# Fitting a minibinder to ribosomal protein bS6

The starting design was a 75-residue minibinder that laid its strands and adjoining loops against the strands and loops of small ribosomal subunit protein bS6 from Candidatus Pelagibacterales. All structures here were computer models, and the effects on binding were predicted from them, not measured.

Target sequence: MNFYEHTIIAKQDLSQNDLKAVEEKYASVINDNAGKVLKVEKWGILNFARKIKKYNKGFYIHYKFEGTNDTINNIKKNTKVDGSILRFLIIKYKKLDLNKEYFNKNEKK

Starting binder: GLPEVISATLFQVKDNLFFLLETDKGYFLSINLETQKVRPSKAKSKEEAIEEVRKIVENGQEDLFQDPNFSKYIQ

Predicted complex (target, then binder):
Amino acid sequence: MNFYEHTIIAKQDLSQNDLKAVEEKYASVINDNAGKVLKVEKWGILNFARKIKKYNKGFYIHYKFEGTNDTINNIKKNTKVDGSILRFLIIKYKKLDLNKEYFNKNEKK
Amino acid sequence: GLPEVISATLFQVKDNLFFLLETDKGYFLSINLETQKVRPSKAKSKEEAIEEVRKIVENGQEDLFQDPNFSKYIQ
Repeated sequence: MNFYEHTIIAKQDLSQNDLKAVEEKYASVINDNAGKVLKVEKWGILNFARKIKKYNKGFYIHYKFEGTNDTINNIKKNTKVDGSILRFLIIKYKKLDLNKEYFNKNEKK
Repeated sequence: GLPEVISATLFQVKDNLFFLLETDKGYFLSINLETQKVRPSKAKSKEEAIEEVRKIVENGQEDLFQDPNFSKYIQ
């Protein structure tokens, strides 16, 4: 088991129901493929500095999880065919800080 | 081997959102979350590393960010 953070950027034109489905899908991909979601943060809709596929904003969802290479491979497999996802980023960590929340007004500064 | 990430700090310059990653090799990596391009930094502190990125963005020098040597950590 290794520690990871996963950040996704979803299309701005998703409904709130579609966005919730995206959040739940990627939590299930982790939990069902030798992983365990430890924390989910929804950063909301944020402007892009440059357009991505004609979108000027996107919804950011952030996960802290533990998992294996199989977990990572399944995230990638699902993301590559998922038209709702503009970007994704997975970072491997020595240890997760579950008390840390990235997106609040004080951390932006 | 490849560096391991100890911690991350989220910061924003204009509308560019970045992670600053502290590595176990004594240097930082800054990652633009939109482009996923990276830049290593020899700065001695998080604050100095963030200020380097701020100046790069404010001066329009984003070509200093490149594809990562650490691409297996950045997907």

Binder residues L10, L17, F19, L21 and L33 covered a hydrophobic surface formed by the target's W43, Y60, I91, Y102 and F103. On one side, binder E4, V5 and A8 lay along the target loop carrying Y93, K94 and K100. On the other, binder D15 and E34 met the loop around target A49, while E34 and Q36 hydrogen-bonded to target R87 and F88, respectively.

## 1. F19V

F19V made a much poorer predicted binder than the starting design. From the binder's second strand, the phenylalanine had reached target W43, I91 and Y102, and with valine the complex could not be modelled reliably. A short, branched side chain probably could not span that hydrophobic space.

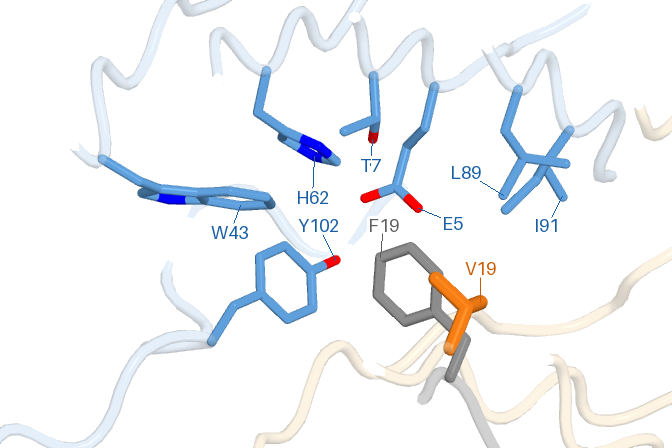
F19V is shown near target W43, I91 and Y102, with the old side chain gray, the new one orange and target residues blue. In every panel, a dashed line is a polar contact in that particular model; a bond that most other predictions lack is treated as absent in the text.

## 2. L17E+I74L

The calculation strongly disfavored L17E+I74L. Binder L17, also on the second strand, had rested against target W43 and Y60, whereas loop residue I74 only grazed target I90. The candidate had no dependable placement. A carboxylate against aromatic rings seemed the likelier problem, although the substitutions were not separated.

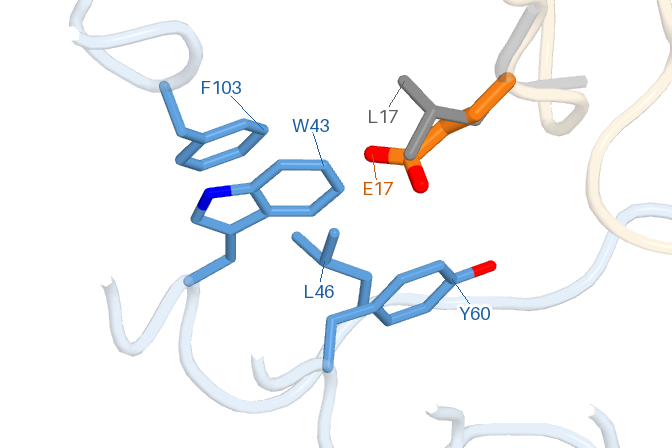
L17E is shown beside target W43 and Y60, with the variant laid onto the earlier design's pose.

## 3. D15S+Q75D

For D15S+Q75D, the predicted effect was negative. Serine kept the binder loop's contact with target A49, and the terminal residue exchanged a faint contact with target I90 for one with K92. Binder E34 even gained a hydrogen bond to the backbone of target R50, so the contacts did not explain the decline.

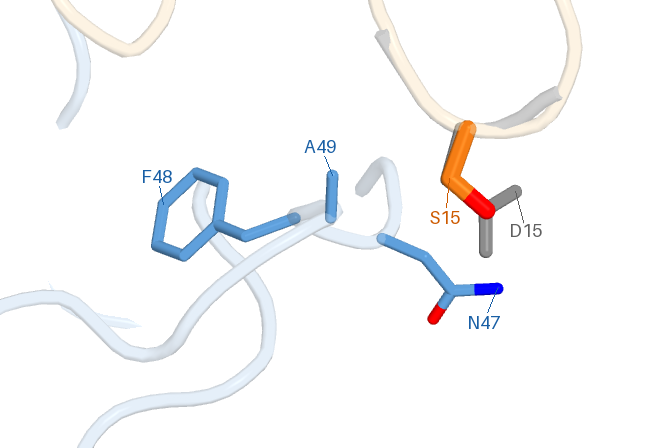
D15S is shown with target N47, F48 and A49.

## 4. Q36N

Q36N was predicted to strengthen binding and became the current lead. The amide on the binder's fourth strand, now one methylene shorter, still hydrogen-bonded to the backbone of target F88. Binder D15 gained contact with target N47 and binder E34 bonded to the target's R50 backbone, while binder L33 left target W43. The shorter link may have let this edge settle closer.

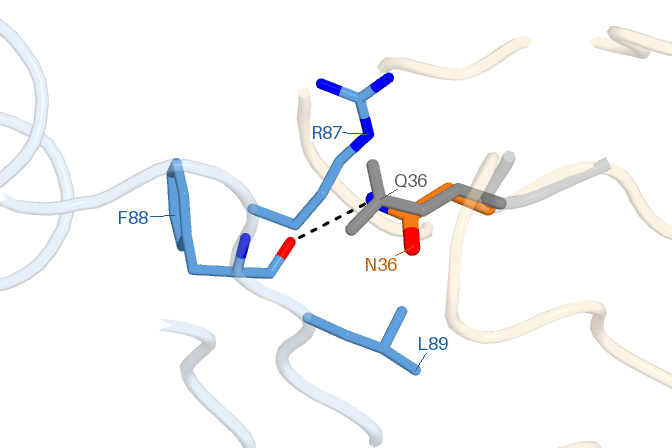
Q36N is shown with target R87, F88 and L89.

## 5. L17P+E34Q

The candidate with L17P+E34Q was expected to be a far weaker binder than the current lead. Binder L17 had touched target Y60, and binder E34 had lain against target F48 and A49 while hydrogen-bonding to A49, R50 and R87. No trustworthy arrangement emerged afterward. Proline lacks a backbone NH and could have disrupted the strand, though losing the glutamate's charge may also have mattered.

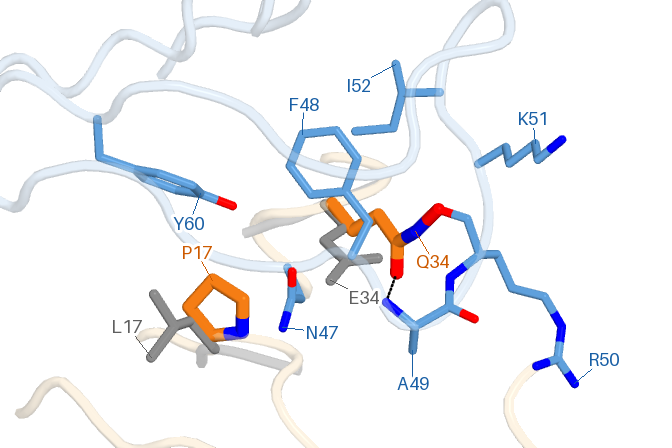
L17P+E34Q is shown with target F48, A49, R50 and Y60.

## 6. F11H+Q75V

F11H+Q75V gave a poorer predicted binder. Position 11, on the binder's first strand, had no consistent target contact as either residue. Where Q75 had only brushed target F88, valine met target Y4, I72 and I90 and formed a backbone hydrogen bond with I90. Despite further gains around target I91 and W43, binder V5 lost its hold on target I91 and K94, and binder A8 lost target Y102. Those losses, or an effect of histidine on the fold, may have outweighed the gains.

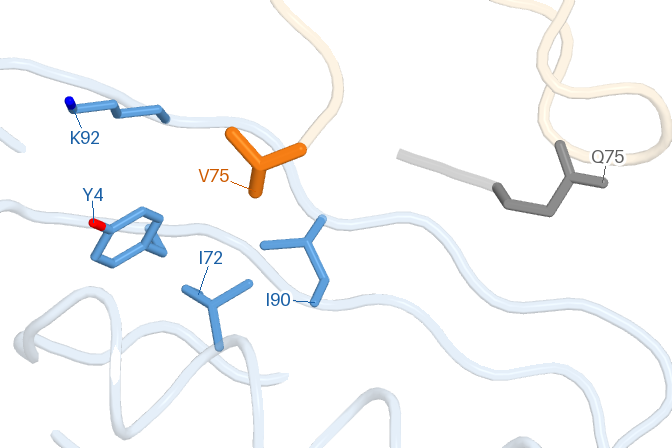
Q75V is shown near target Y4, I72 and I90, with the old binder laid onto the new pose.

## 7. A8Y

A8Y had a large negative predicted effect. The alanine, on the first strand, had sat against target Y93 and Y102 with its backbone bonded to target K100. With tyrosine, the binder's position became uncertain, suggesting too little room for a ring.

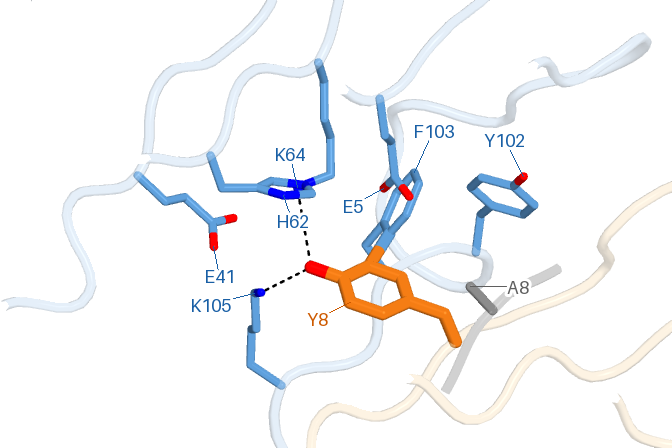
A8Y is shown with target H62, Y102 and F103.

## 8. L10G

L10G was predicted to weaken binding greatly. The first-strand leucine had nestled among target W43, Y102 and F103, whereas glycine scarcely reached the latter two. New contacts elsewhere, including binder L17 with target L46 and F103, apparently could not replace the missing hydrophobic side chain.

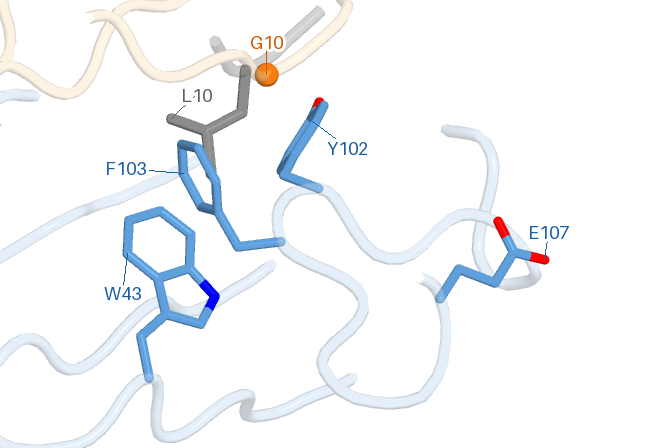
L10G is shown with target W43, Y102 and F103.

## 9. A8S

A8S was favored by the calculation and joined Q36N in the current lead. Serine kept the contact with target Y93 and the backbone bond to target K100, and added hydrogen bonds to target Y93 and Y102. Binder F19 and I31 gained contact with target I91 as binder V5 lost it, and binder Q75 reached target I90. Unlike tyrosine, serine probably supplied a hydroxyl while staying small enough to fit.

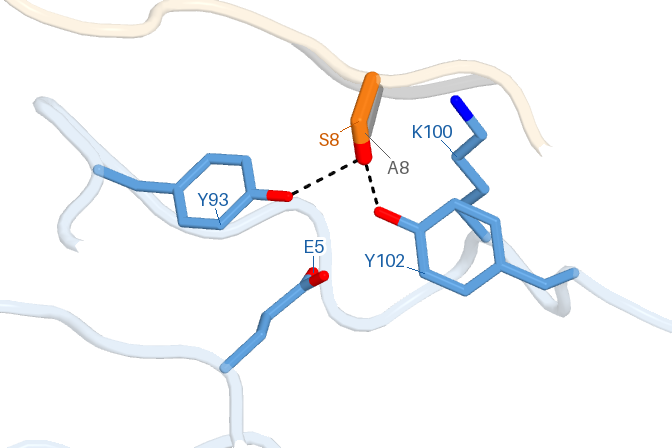
A8S is shown with target Y93, K100 and Y102.

## 10. S7F

With S7F, the design was expected to be a weaker binder. This first-strand serine had only skimmed target Y93, and phenylalanine leaned on target K100 instead. The added contact offered no clear reason for the loss.

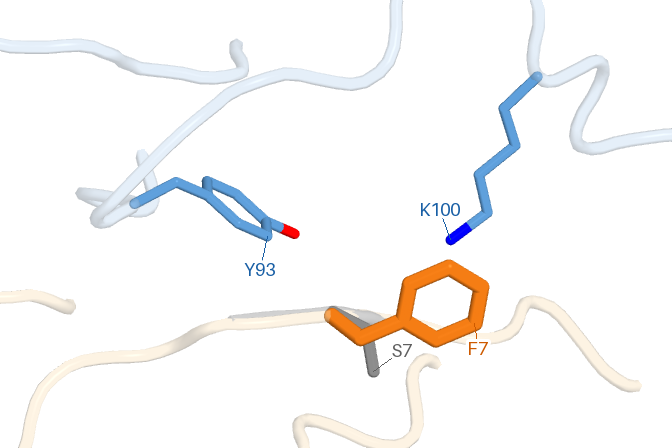
S7F is shown with target Y93 and K100.

## 11. S7I+L21I

S7I+L21I was heavily disfavored by the calculation. Binder I7 made no lasting target contact, while I21 on the second strand met target I91 as leucine had. Binder Q75 shifted from target I72 to Y4. Branching near the backbone might have disturbed the sheet's packing, but these modest contact changes did not account for so large a drop.

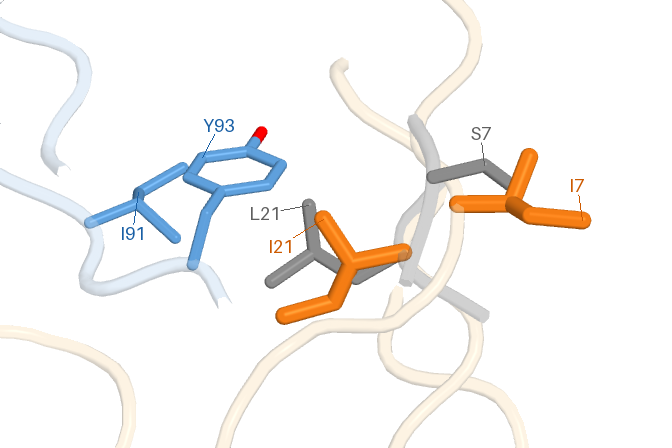
S7I+L21I is shown with target I91 and Y93.

## 12. T35V

T35V produced a far poorer predicted binder. Both residues made only glancing contact with target R87, yet binder I31 lost target I91, binder Q75 lost target I72, and binder Y73 lost its backbone bond to target K92. Since valine nearly matches threonine in shape, the hydroxyl may have supported the binder's own loop.

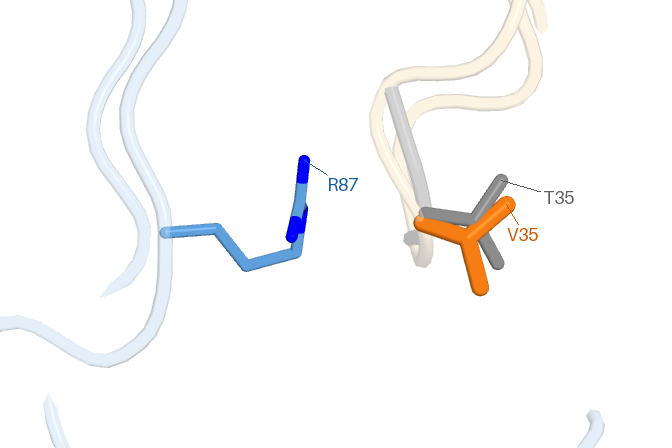
T35V is shown beside target R87.

## 13. L10F

The predicted effect of L10F was strongly negative. Leucine had fitted against target W43, Y102 and F103, but phenylalanine yielded no convincing complex. Together with the glycine result, this suggested a site that needed filling but could not accept a larger, rigid ring.

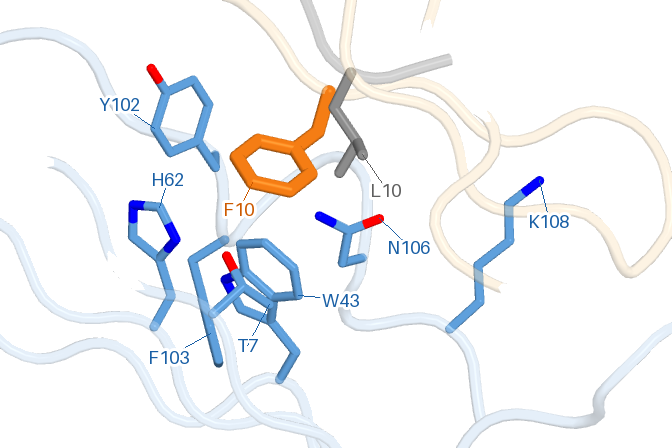
L10F is shown with target W43, Y102 and F103.

## 14. Y73F+Q75F

Y73F+Q75F made a better predicted binder, and both substitutions entered the current lead. These tail positions kept their backbone hydrogen bonds to target K92 and I90, respectively. F73 now also lay against K92, and F75 added target Y4 to the I72 and I90 contacts that glutamine had made. Target L89 traded contact with binder I74 for binder N36. Fuller hydrophobic coverage plausibly helped, though neither substitution was tested alone.

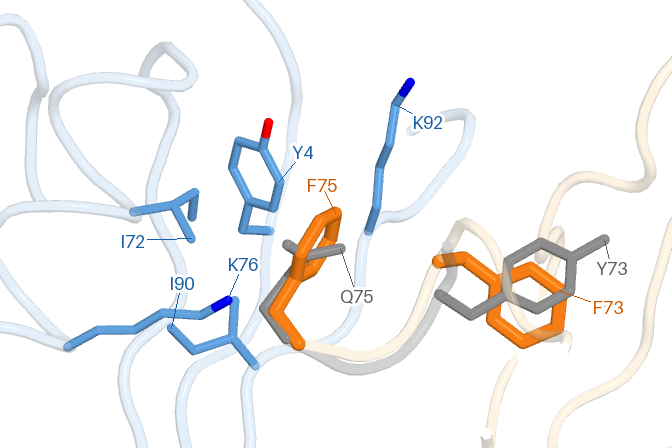
Y73F+Q75F is shown with target Y4, I72, I90 and K92.

## 15. E4D+D15Q

E4D+D15Q was predicted to weaken binding. The shorter acid at binder position 4 still met target K94, but glutamine at position 15 only brushed target N47, F48 and A49, where aspartate had sat against N47 and A49. That looser fit between loops was a possible cause, without excluding a cost from E4D.

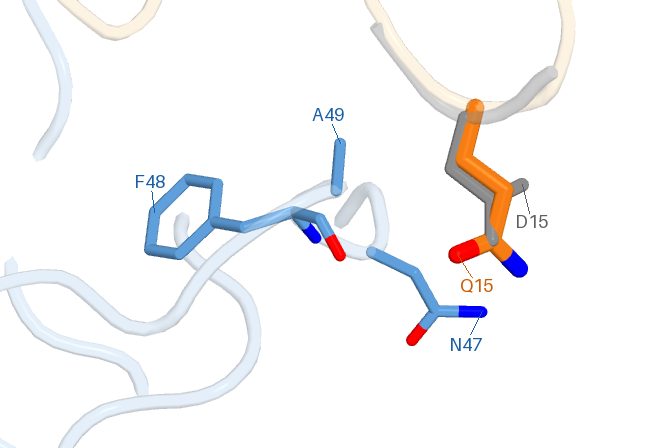
D15Q is shown with target N47, F48 and A49.

## 16. F73M

F73M left predicted binding essentially unchanged, so the current lead kept phenylalanine. Methionine preserved the backbone hydrogen bond to target K92 but lost the packing against it, implying that the ring's contact contributed little.

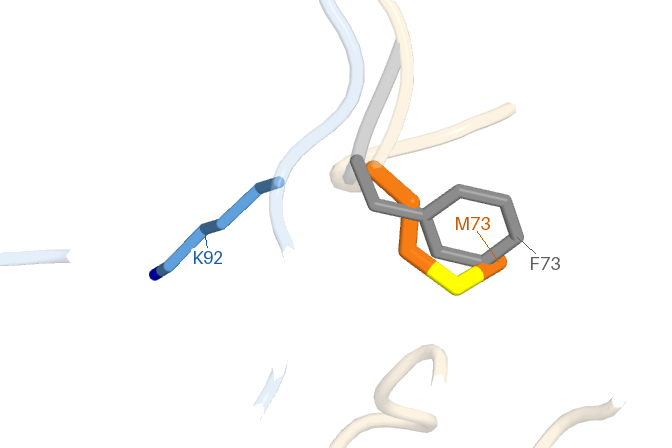
F73M is shown beside target K92.

## What the target wants from a binder

The best design carried A8S+Q36N+Y73F+Q75F. It had a confidently modelled interface and was expected to be a far stronger binder than the start.

Final binder: GLPEVISSTLFQVKDNLFFLLETDKGYFLSINLETNKVRPSKAKSKEEAIEEVRKIVENGQEDLFQDPNFSKFIF

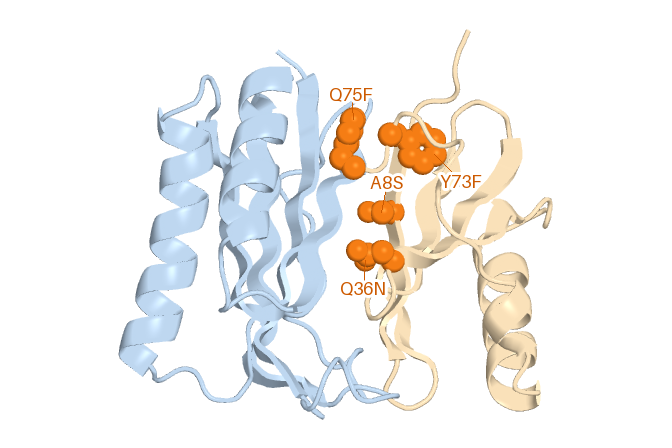
The whole final complex is shown with the target pale blue, the binder pale orange and the side chains that differ from the start as orange spheres.

The predictions favored a closely fitted hydrophobic center, with binder L10, L17, F19 and L21 over target W43, Y60, I91, Y102 and F103. Position 10 did best as leucine, and position 19 preferred phenylalanine to valine. Around that center, they favored compact hydrogen-bonding residues: serine at binder position 8 for target Y93 and Y102, and asparagine at 36 for the target's F88 backbone, with binder D15 and E34 retained against the target's A49 loop. In the tail, they favored backbone pairing with target I90 and K92, together with phenylalanine at binder position 75 against target Y4, I72 and I90, and either phenylalanine or methionine at 73.

The calculations argued against aromatic bulk at binder positions 7, 8 and 10, against shrinking L10 or F19, and against replacing T35 with valine, however marginal its contact looked. On the less direct evidence of paired substitutions, they also disfavored an acid or proline at position 17.